Designing a minibinder against a DUF6285 domain-containing protein

The target is a DUF6285 domain-containing protein from Actinomycetota, possibly one domain of it: MQYRPDADELLDAVADLLERQVIAAVPPHLQHQVRVAANLCRILQREAQLGTTNDDAERHRLAALLGHDGSLLELRAELAARLDDPAPLDAVTDRAVRDALLATVRADLAIAKPGYDATAGTP

The starting binder is: RRRRRRDRSRDRRRRLYRAILDFKYNGRGGDYPTRIFVILLAYEVLNADKDPEEVFEDVSREIFT

All structures and binding effects described here are computed predictions, not laboratory measurements.

The first candidate changes binder isoleucine 36 to leucine and glutamate 44 to proline. Ile36 rests against the target's Ala112, and Glu44 packs and hydrogen-bonds with its Tyr116. The variant is predicted to be the weaker binder, so the starting design remains the parent sequence. Both new residues only graze the target. Proline cannot make glutamate's hydrogen bond and probably strains the second helix, though the leucine may share the blame.

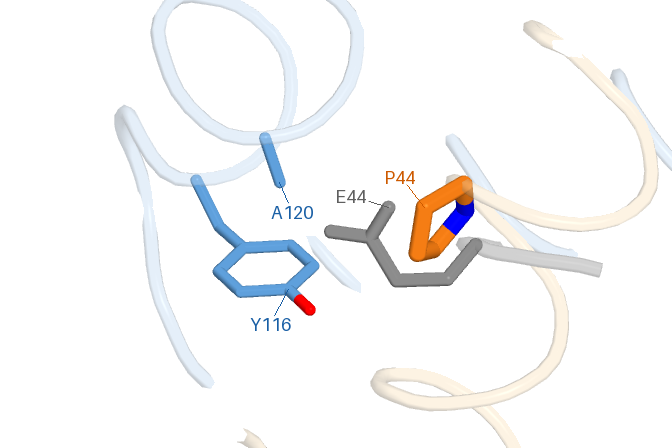
Glutamate 44 to proline near target Tyr116 and Ala120, with the old side chain gray, the new one orange and target residues blue. In every panel, a dashed line is a polar contact in that particular model; the text counts only contacts that most of the models share.

Next come arginine 18 to asparagine, tyrosine 32 to methionine, isoleucine 36 to methionine and asparagine 47 to glutamine. On the target, Arg18 forms a salt bridge with Asp84, Tyr32 touches Leu40, Ile43 and Glu47, Ile36 meets Ala112, and Asn47 skims Arg98, Leu102 and Arg106. The edits are expected to leave the binder about as able to bind, and are not kept. Asn18 hydrogen-bonds to Asp84, Met32 retains the nonpolar contacts, Met36 adds Lys113 and Gln47 settles against Leu102, so gains may offset losses.

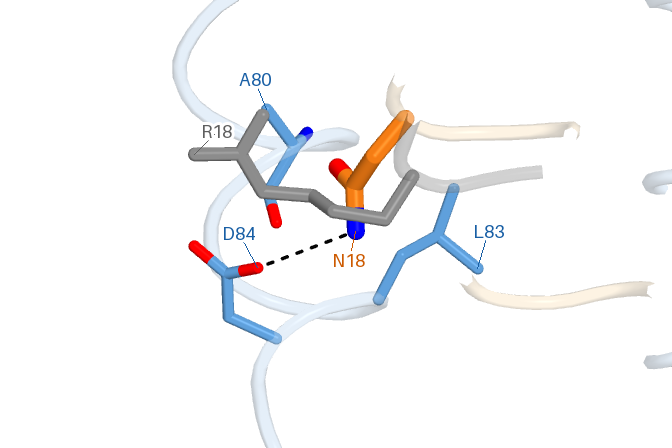
Arginine 18 to asparagine beside target Ala80, Leu83 and Asp84.

Another candidate changes tyrosine 43 to isoleucine, glutamate 44 to alanine and leucine 46 to glutamine. Tyr43 spans the target's Leu102, Arg106, Leu109, Tyr116 and Asp117, Glu44 holds Tyr116, and Leu46 covers Leu101 and Leu102. With these in place, the binder is predicted to underperform the parent sequence badly and is dropped. No reliable bound structure emerges. Shrinking two side chains while putting an amide against leucines plausibly undermines the second helix's grip.

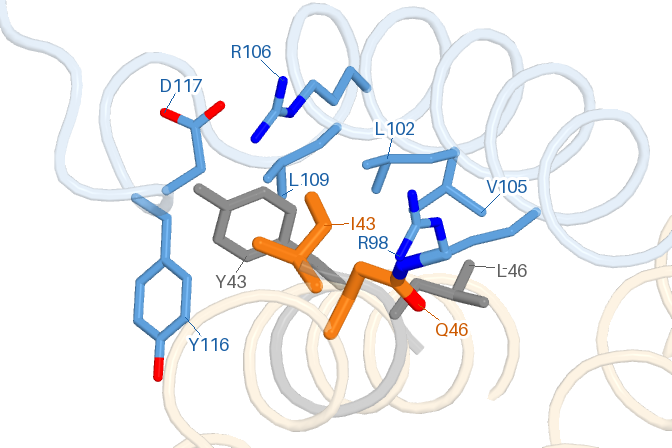
Tyrosine 43 to isoleucine and leucine 46 to glutamine, with target Arg98, Leu102, Leu109 and Tyr116.

Tyrosine 32 to lysine is paired with glutamate 44 to aspartate, altering the residues that face the target's Leu40 and Ile43, and its Tyr116, respectively. This pair likely ranks far below the parent sequence as a binder and is discarded. The model cannot place it with confidence. Lysine may suit the nonpolar patch poorly, and aspartate may be too short for Tyr116.

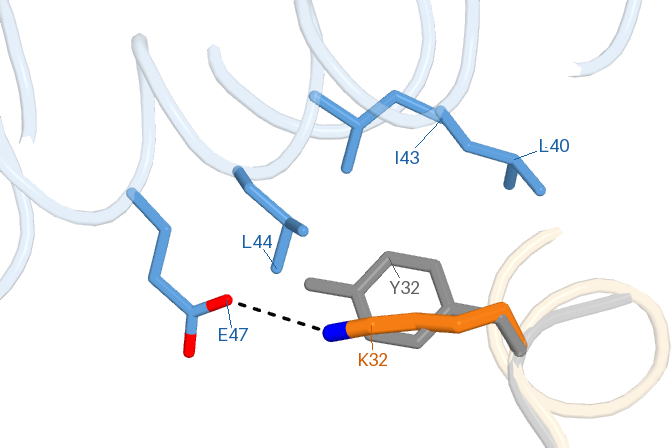
Tyrosine 32 to lysine near target Leu40, Ile43, Leu44 and Glu47.

The next edits are aspartate 22 to isoleucine, asparagine 47 to glutamate, isoleucine 63 to valine and threonine 65 to valine. Of the old residues, only Thr65 makes a firm contact, through its backbone to the target's His32. Predicted binding resembles that of the parent sequence, which stays. Glu47 meets the target's Arg98 and Leu102, while the others touch lightly or not at all, suggesting tolerant, peripheral positions.

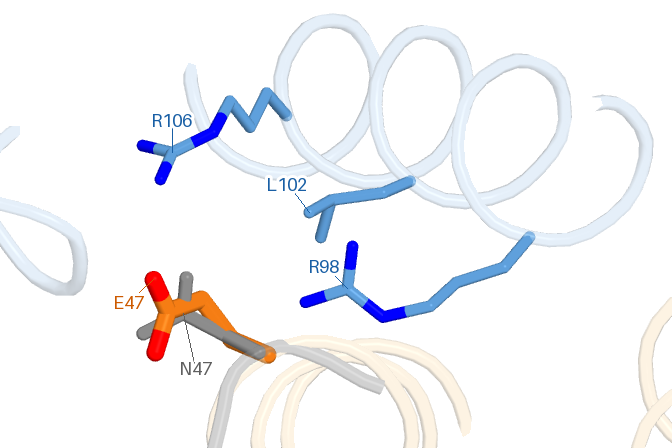
Asparagine 47 to glutamate beside target Arg98, Leu102 and Arg106.

Tyrosine 25 to isoleucine comes with isoleucine 63 to alanine. Tyr25 lies against the target's Arg76, and Ile63 has no lasting target contact. The variant is computed to be the stronger binder and becomes the parent sequence. Ile25 still meets Arg76, the backbone of binder Lys24 now hydrogen-bonds to it, and Ala63 stays clear. The smaller residue may seat the first helix better, but contacts are lost elsewhere and the cause is uncertain.

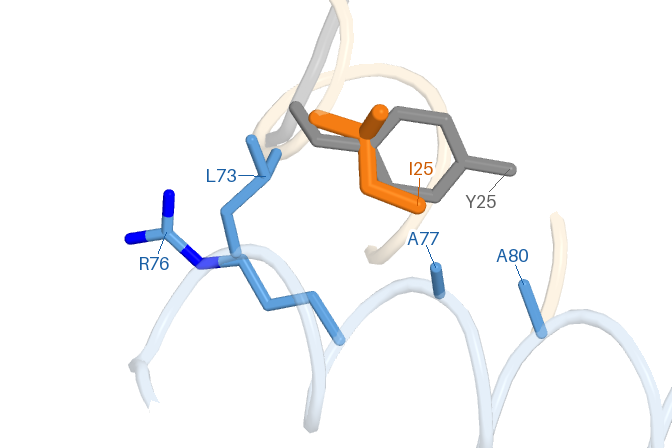
Tyrosine 25 to isoleucine among target Leu73, Arg76, Ala77 and Ala80.

Binder leucine 40 to alanine, alone, trims a side chain touching the target's Lys113 and Tyr116. The edit is expected to leave binding much as it was and is not adopted. Ala40 still reaches Tyr116, so leucine's extra bulk seems dispensable.

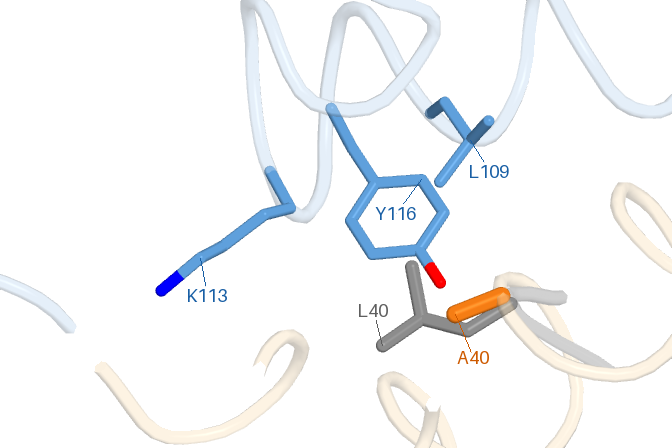
Leucine 40 to alanine near target Leu109, Lys113 and Tyr116.

Then come arginine 13 to leucine, tyrosine 17 to lysine and isoleucine 39 to histidine. Arg13 and Tyr17 both engage the target's Asp94, Tyr17 also nestles among Leu83, Val97, Arg98 and Leu101, and Ile39 lies on Asp108 and Leu109. In the prediction, this binder falls far short of the parent sequence and is set aside. Leu13 loses contact, Lys17 takes over the salt bridge but abandons Leu83 and Val97, and His39 hydrogen-bonds to Asp108. The new polar bonds probably cannot repay putting polar groups against hydrophobic surface.

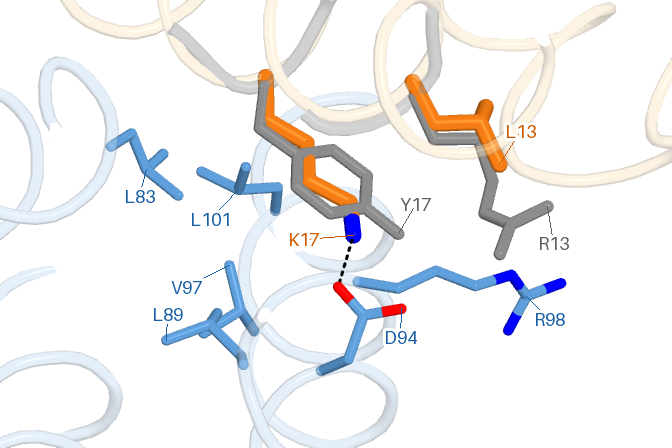
Tyrosine 17 to lysine and arginine 13 to leucine, with target Leu83, Asp94, Val97, Arg98 and Leu101.

Tyrosine 32 to alanine, tyrosine 43 to aspartate and glutamate 62 to tyrosine are tried together. The tyrosines cover the target's Leu40 and Leu102 patches, respectively, and Glu62 pairs with its Lys113. The candidate likely ranks far below the parent sequence for binding and is dropped. Its placement is too uncertain to read contacts. Stripping both rings and bringing a carboxylate near leucines and Asp117 is a plausible cause.

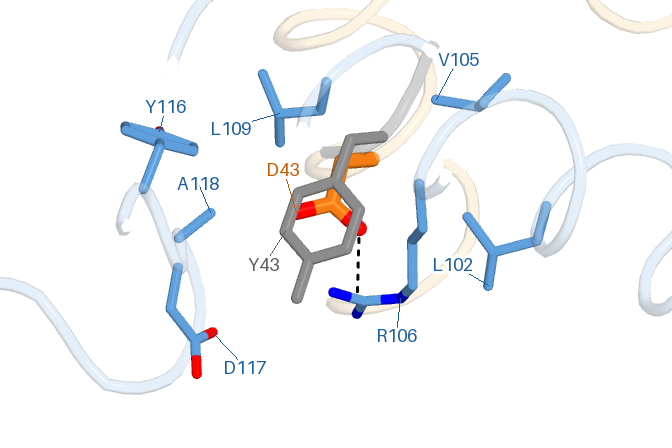
Tyrosine 43 to aspartate among target Leu102, Arg106, Leu109, Tyr116 and Asp117.

Tyrosine 17 to leucine accompanies lysine 24 to isoleucine. Tyr17 hydrogen-bonds to the target's Asp94, while Lys24 pairs with Asp108 but sits near the like-charged Arg76. Modelled binding is similar to that of the parent sequence, which is retained. Leu17 keeps Val97, Arg98 and Leu101, and Ile24 finds Thr104 and Val105. Nonpolar packing, perhaps with relief of the repulsion, appears to compensate for the lost polar bonds.

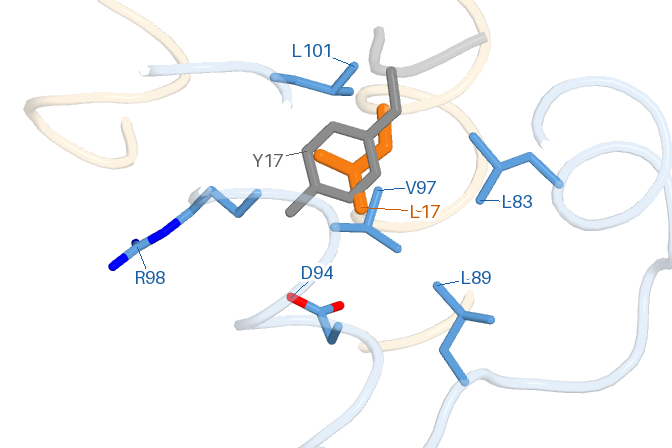
Tyrosine 17 to leucine among target Leu83, Asp94, Val97, Arg98 and Leu101.

Lysine 24 to arginine revisits that spot between the target's Arg76 and Asp108. The variant is predicted to be neither stronger nor weaker, and is not kept. Arg24 adds a salt bridge to Glu58 but remains close to Arg76, which may limit any benefit.

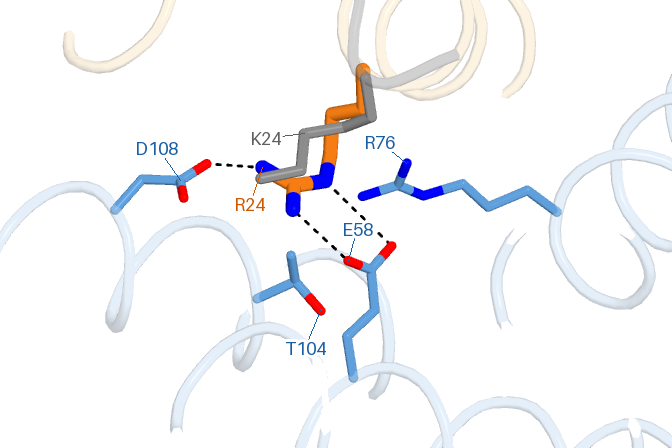
Lysine 24 to arginine with target Glu58, Arg76, Thr104 and Asp108.

Tyrosine 32 to tryptophan replaces a ring that lies on the target's Leu40, Ile43 and Leu44 and hydrogen-bonds to Glu47. This edit is expected to leave the binder better able to bind, and it joins the parent sequence. Trp32 gives up Glu47 and Leu44 but keeps Leu40 and Ile43 and reaches Ala112. Bridging these nonpolar surfaces with a broader ring seems worth more than the hydrogen bond.

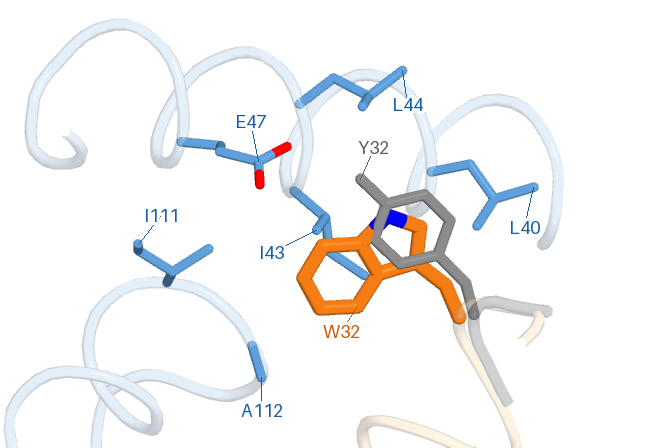
Tyrosine 32 to tryptophan with target Leu40, Ile43, Glu47 and Ala112.

The following candidate has arginine 18 to isoleucine, isoleucine 25 to tyrosine and tyrosine 43 to methionine. The old residues engage the target's Asp84, Arg76 and the stretch from Leu102 to Asp117, respectively. The binder is predicted to underperform the parent sequence and is discarded. Tyr25 adds Leu73 and Ala77, but Ile18 cannot form the salt bridge, and Met43 loses Leu102, Tyr116 and Asp117. Either loss could outweigh the added packing.

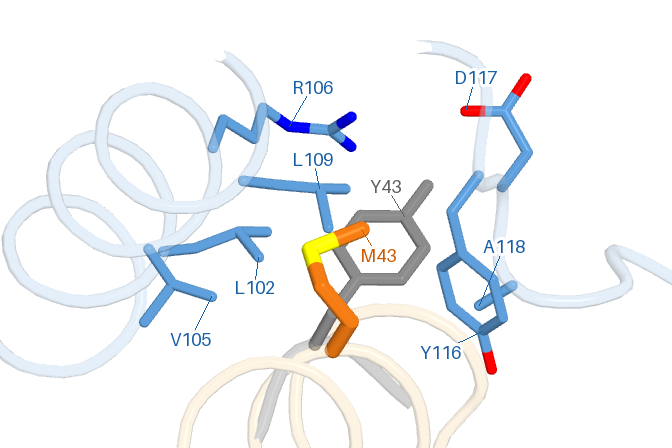
Tyrosine 43 to methionine among target Leu102, Val105, Leu109, Tyr116 and Asp117.

Arginine 13 to tyrosine, on its own, replaces a salt-bridge partner of the target's Asp94. It likely ranks below the parent sequence as a binder and is not adopted. Tyr13 leans on Arg98 instead, and binder Tyr17 also loses its hydrogen bond to Asp94. The arginine probably helps hold this end of the helix in register.

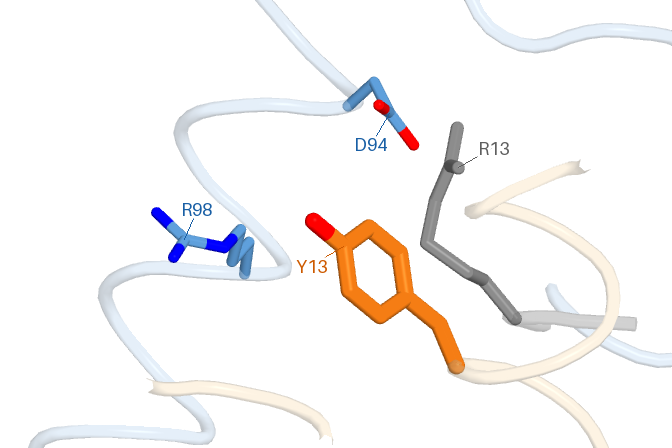
Arginine 13 to tyrosine near target Asp94 and Arg98, with the old binder laid onto the new pose.

Leucine 40 to alanine returns, with valine 45 to alanine and asparagine 47 to valine. Binder Leu40 touches the target's Lys113 and Tyr116, Val45 has no persistent contact, and Asn47 meets Arg98 and Leu102. Predicted binding surpasses that of the parent sequence, and all three edits are carried forward. Ala40 keeps Tyr116, Ala45 stays clear, Val47 makes only glancing contact, and binder Ile36 now packs against Ala112 and Lys113. The helix may sit more snugly, but the contacts do not single out an edit.

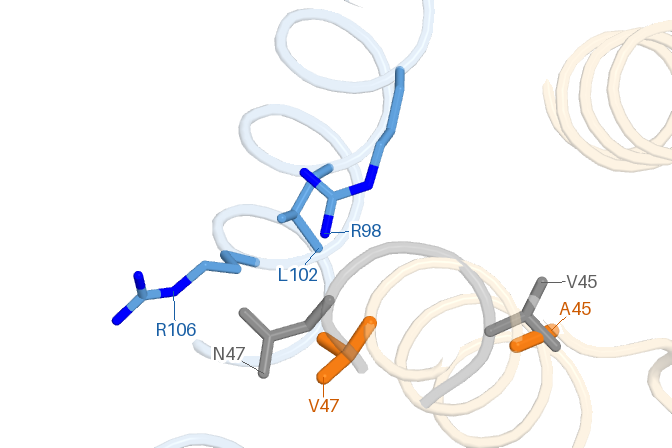
Asparagine 47 to valine and valine 45 to alanine, with target Arg98, Leu102 and Arg106.

Near the binder's C-terminus come valine 59 to alanine, serine 60 to arginine, glutamate 62 to arginine and threonine 65 to serine. Glu62 rests on the target's Tyr116, Val59 brushes it, Thr65 brushes Lys113, and Ser60 makes no steady contact. The variant is predicted to be the stronger binder and becomes the parent sequence. Arg62 hydrogen-bonds to the backbone of Tyr116, and the Ser65 backbone bonds to Lys113, while Ala59 and Arg60 add no contact. These bonds may fasten the third helix to the target's loop.

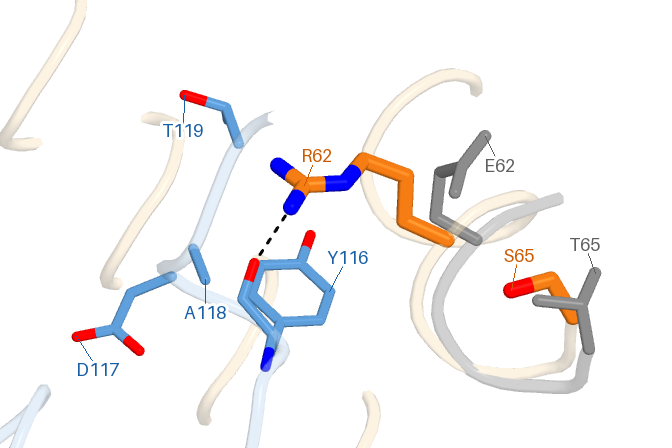
Glutamate 62 to arginine and threonine 65 to serine beside target Tyr116, Asp117, Ala118 and Thr119.

That candidate is the best overall, with a confidently modelled interface and far better predicted binding than the start: RRRRRRDRSRDRRRRLYRAILDFKINGRGGDWPTRIFVIALAYEALVADKDPEEVFEDARRRAFS

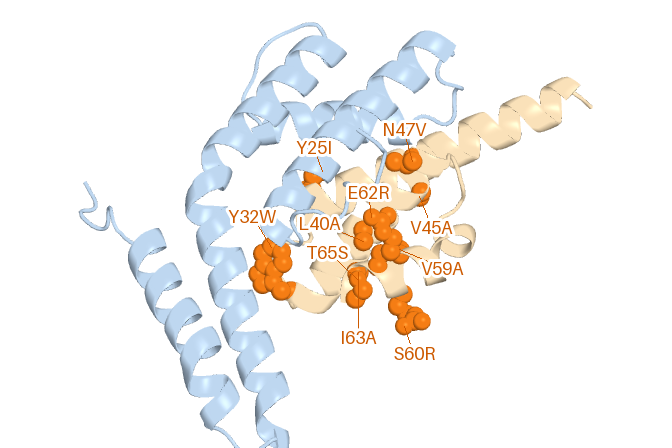
The final complex, with the target pale blue, the binder pale orange and side chains that differ from the start as orange spheres.

The predictions favor a hydrophobic center edged with polar contacts. On the binder's first helix, that means arginine at 13 for the target's Asp94, and tyrosine or perhaps leucine at 17 against Val97 and Leu101. Arg14, Arg18 and Leu21 cover the target from Arg76 to Pro86, and position 24 is permissive. On the second helix, they favor tryptophan at 32 over the target's Leu40, Ile43 and Ala112, nonpolar residues at 39 and 46, tyrosine at 43 reaching from Leu102 to Tyr116, and glutamate at 44 for Tyr116. Alanine suffices at 40. Ile25 and Arg62 belong to favored combinations, though neither is tested alone.

The clearest edit to avoid is tyrosine in place of Arg13. On the less certain evidence of combined edits, the predictions also disfavor charged or polar side chains at 17, 32, 39 and 46, alanine at 32, smaller residues at 43, and proline or shorter side chains at 44.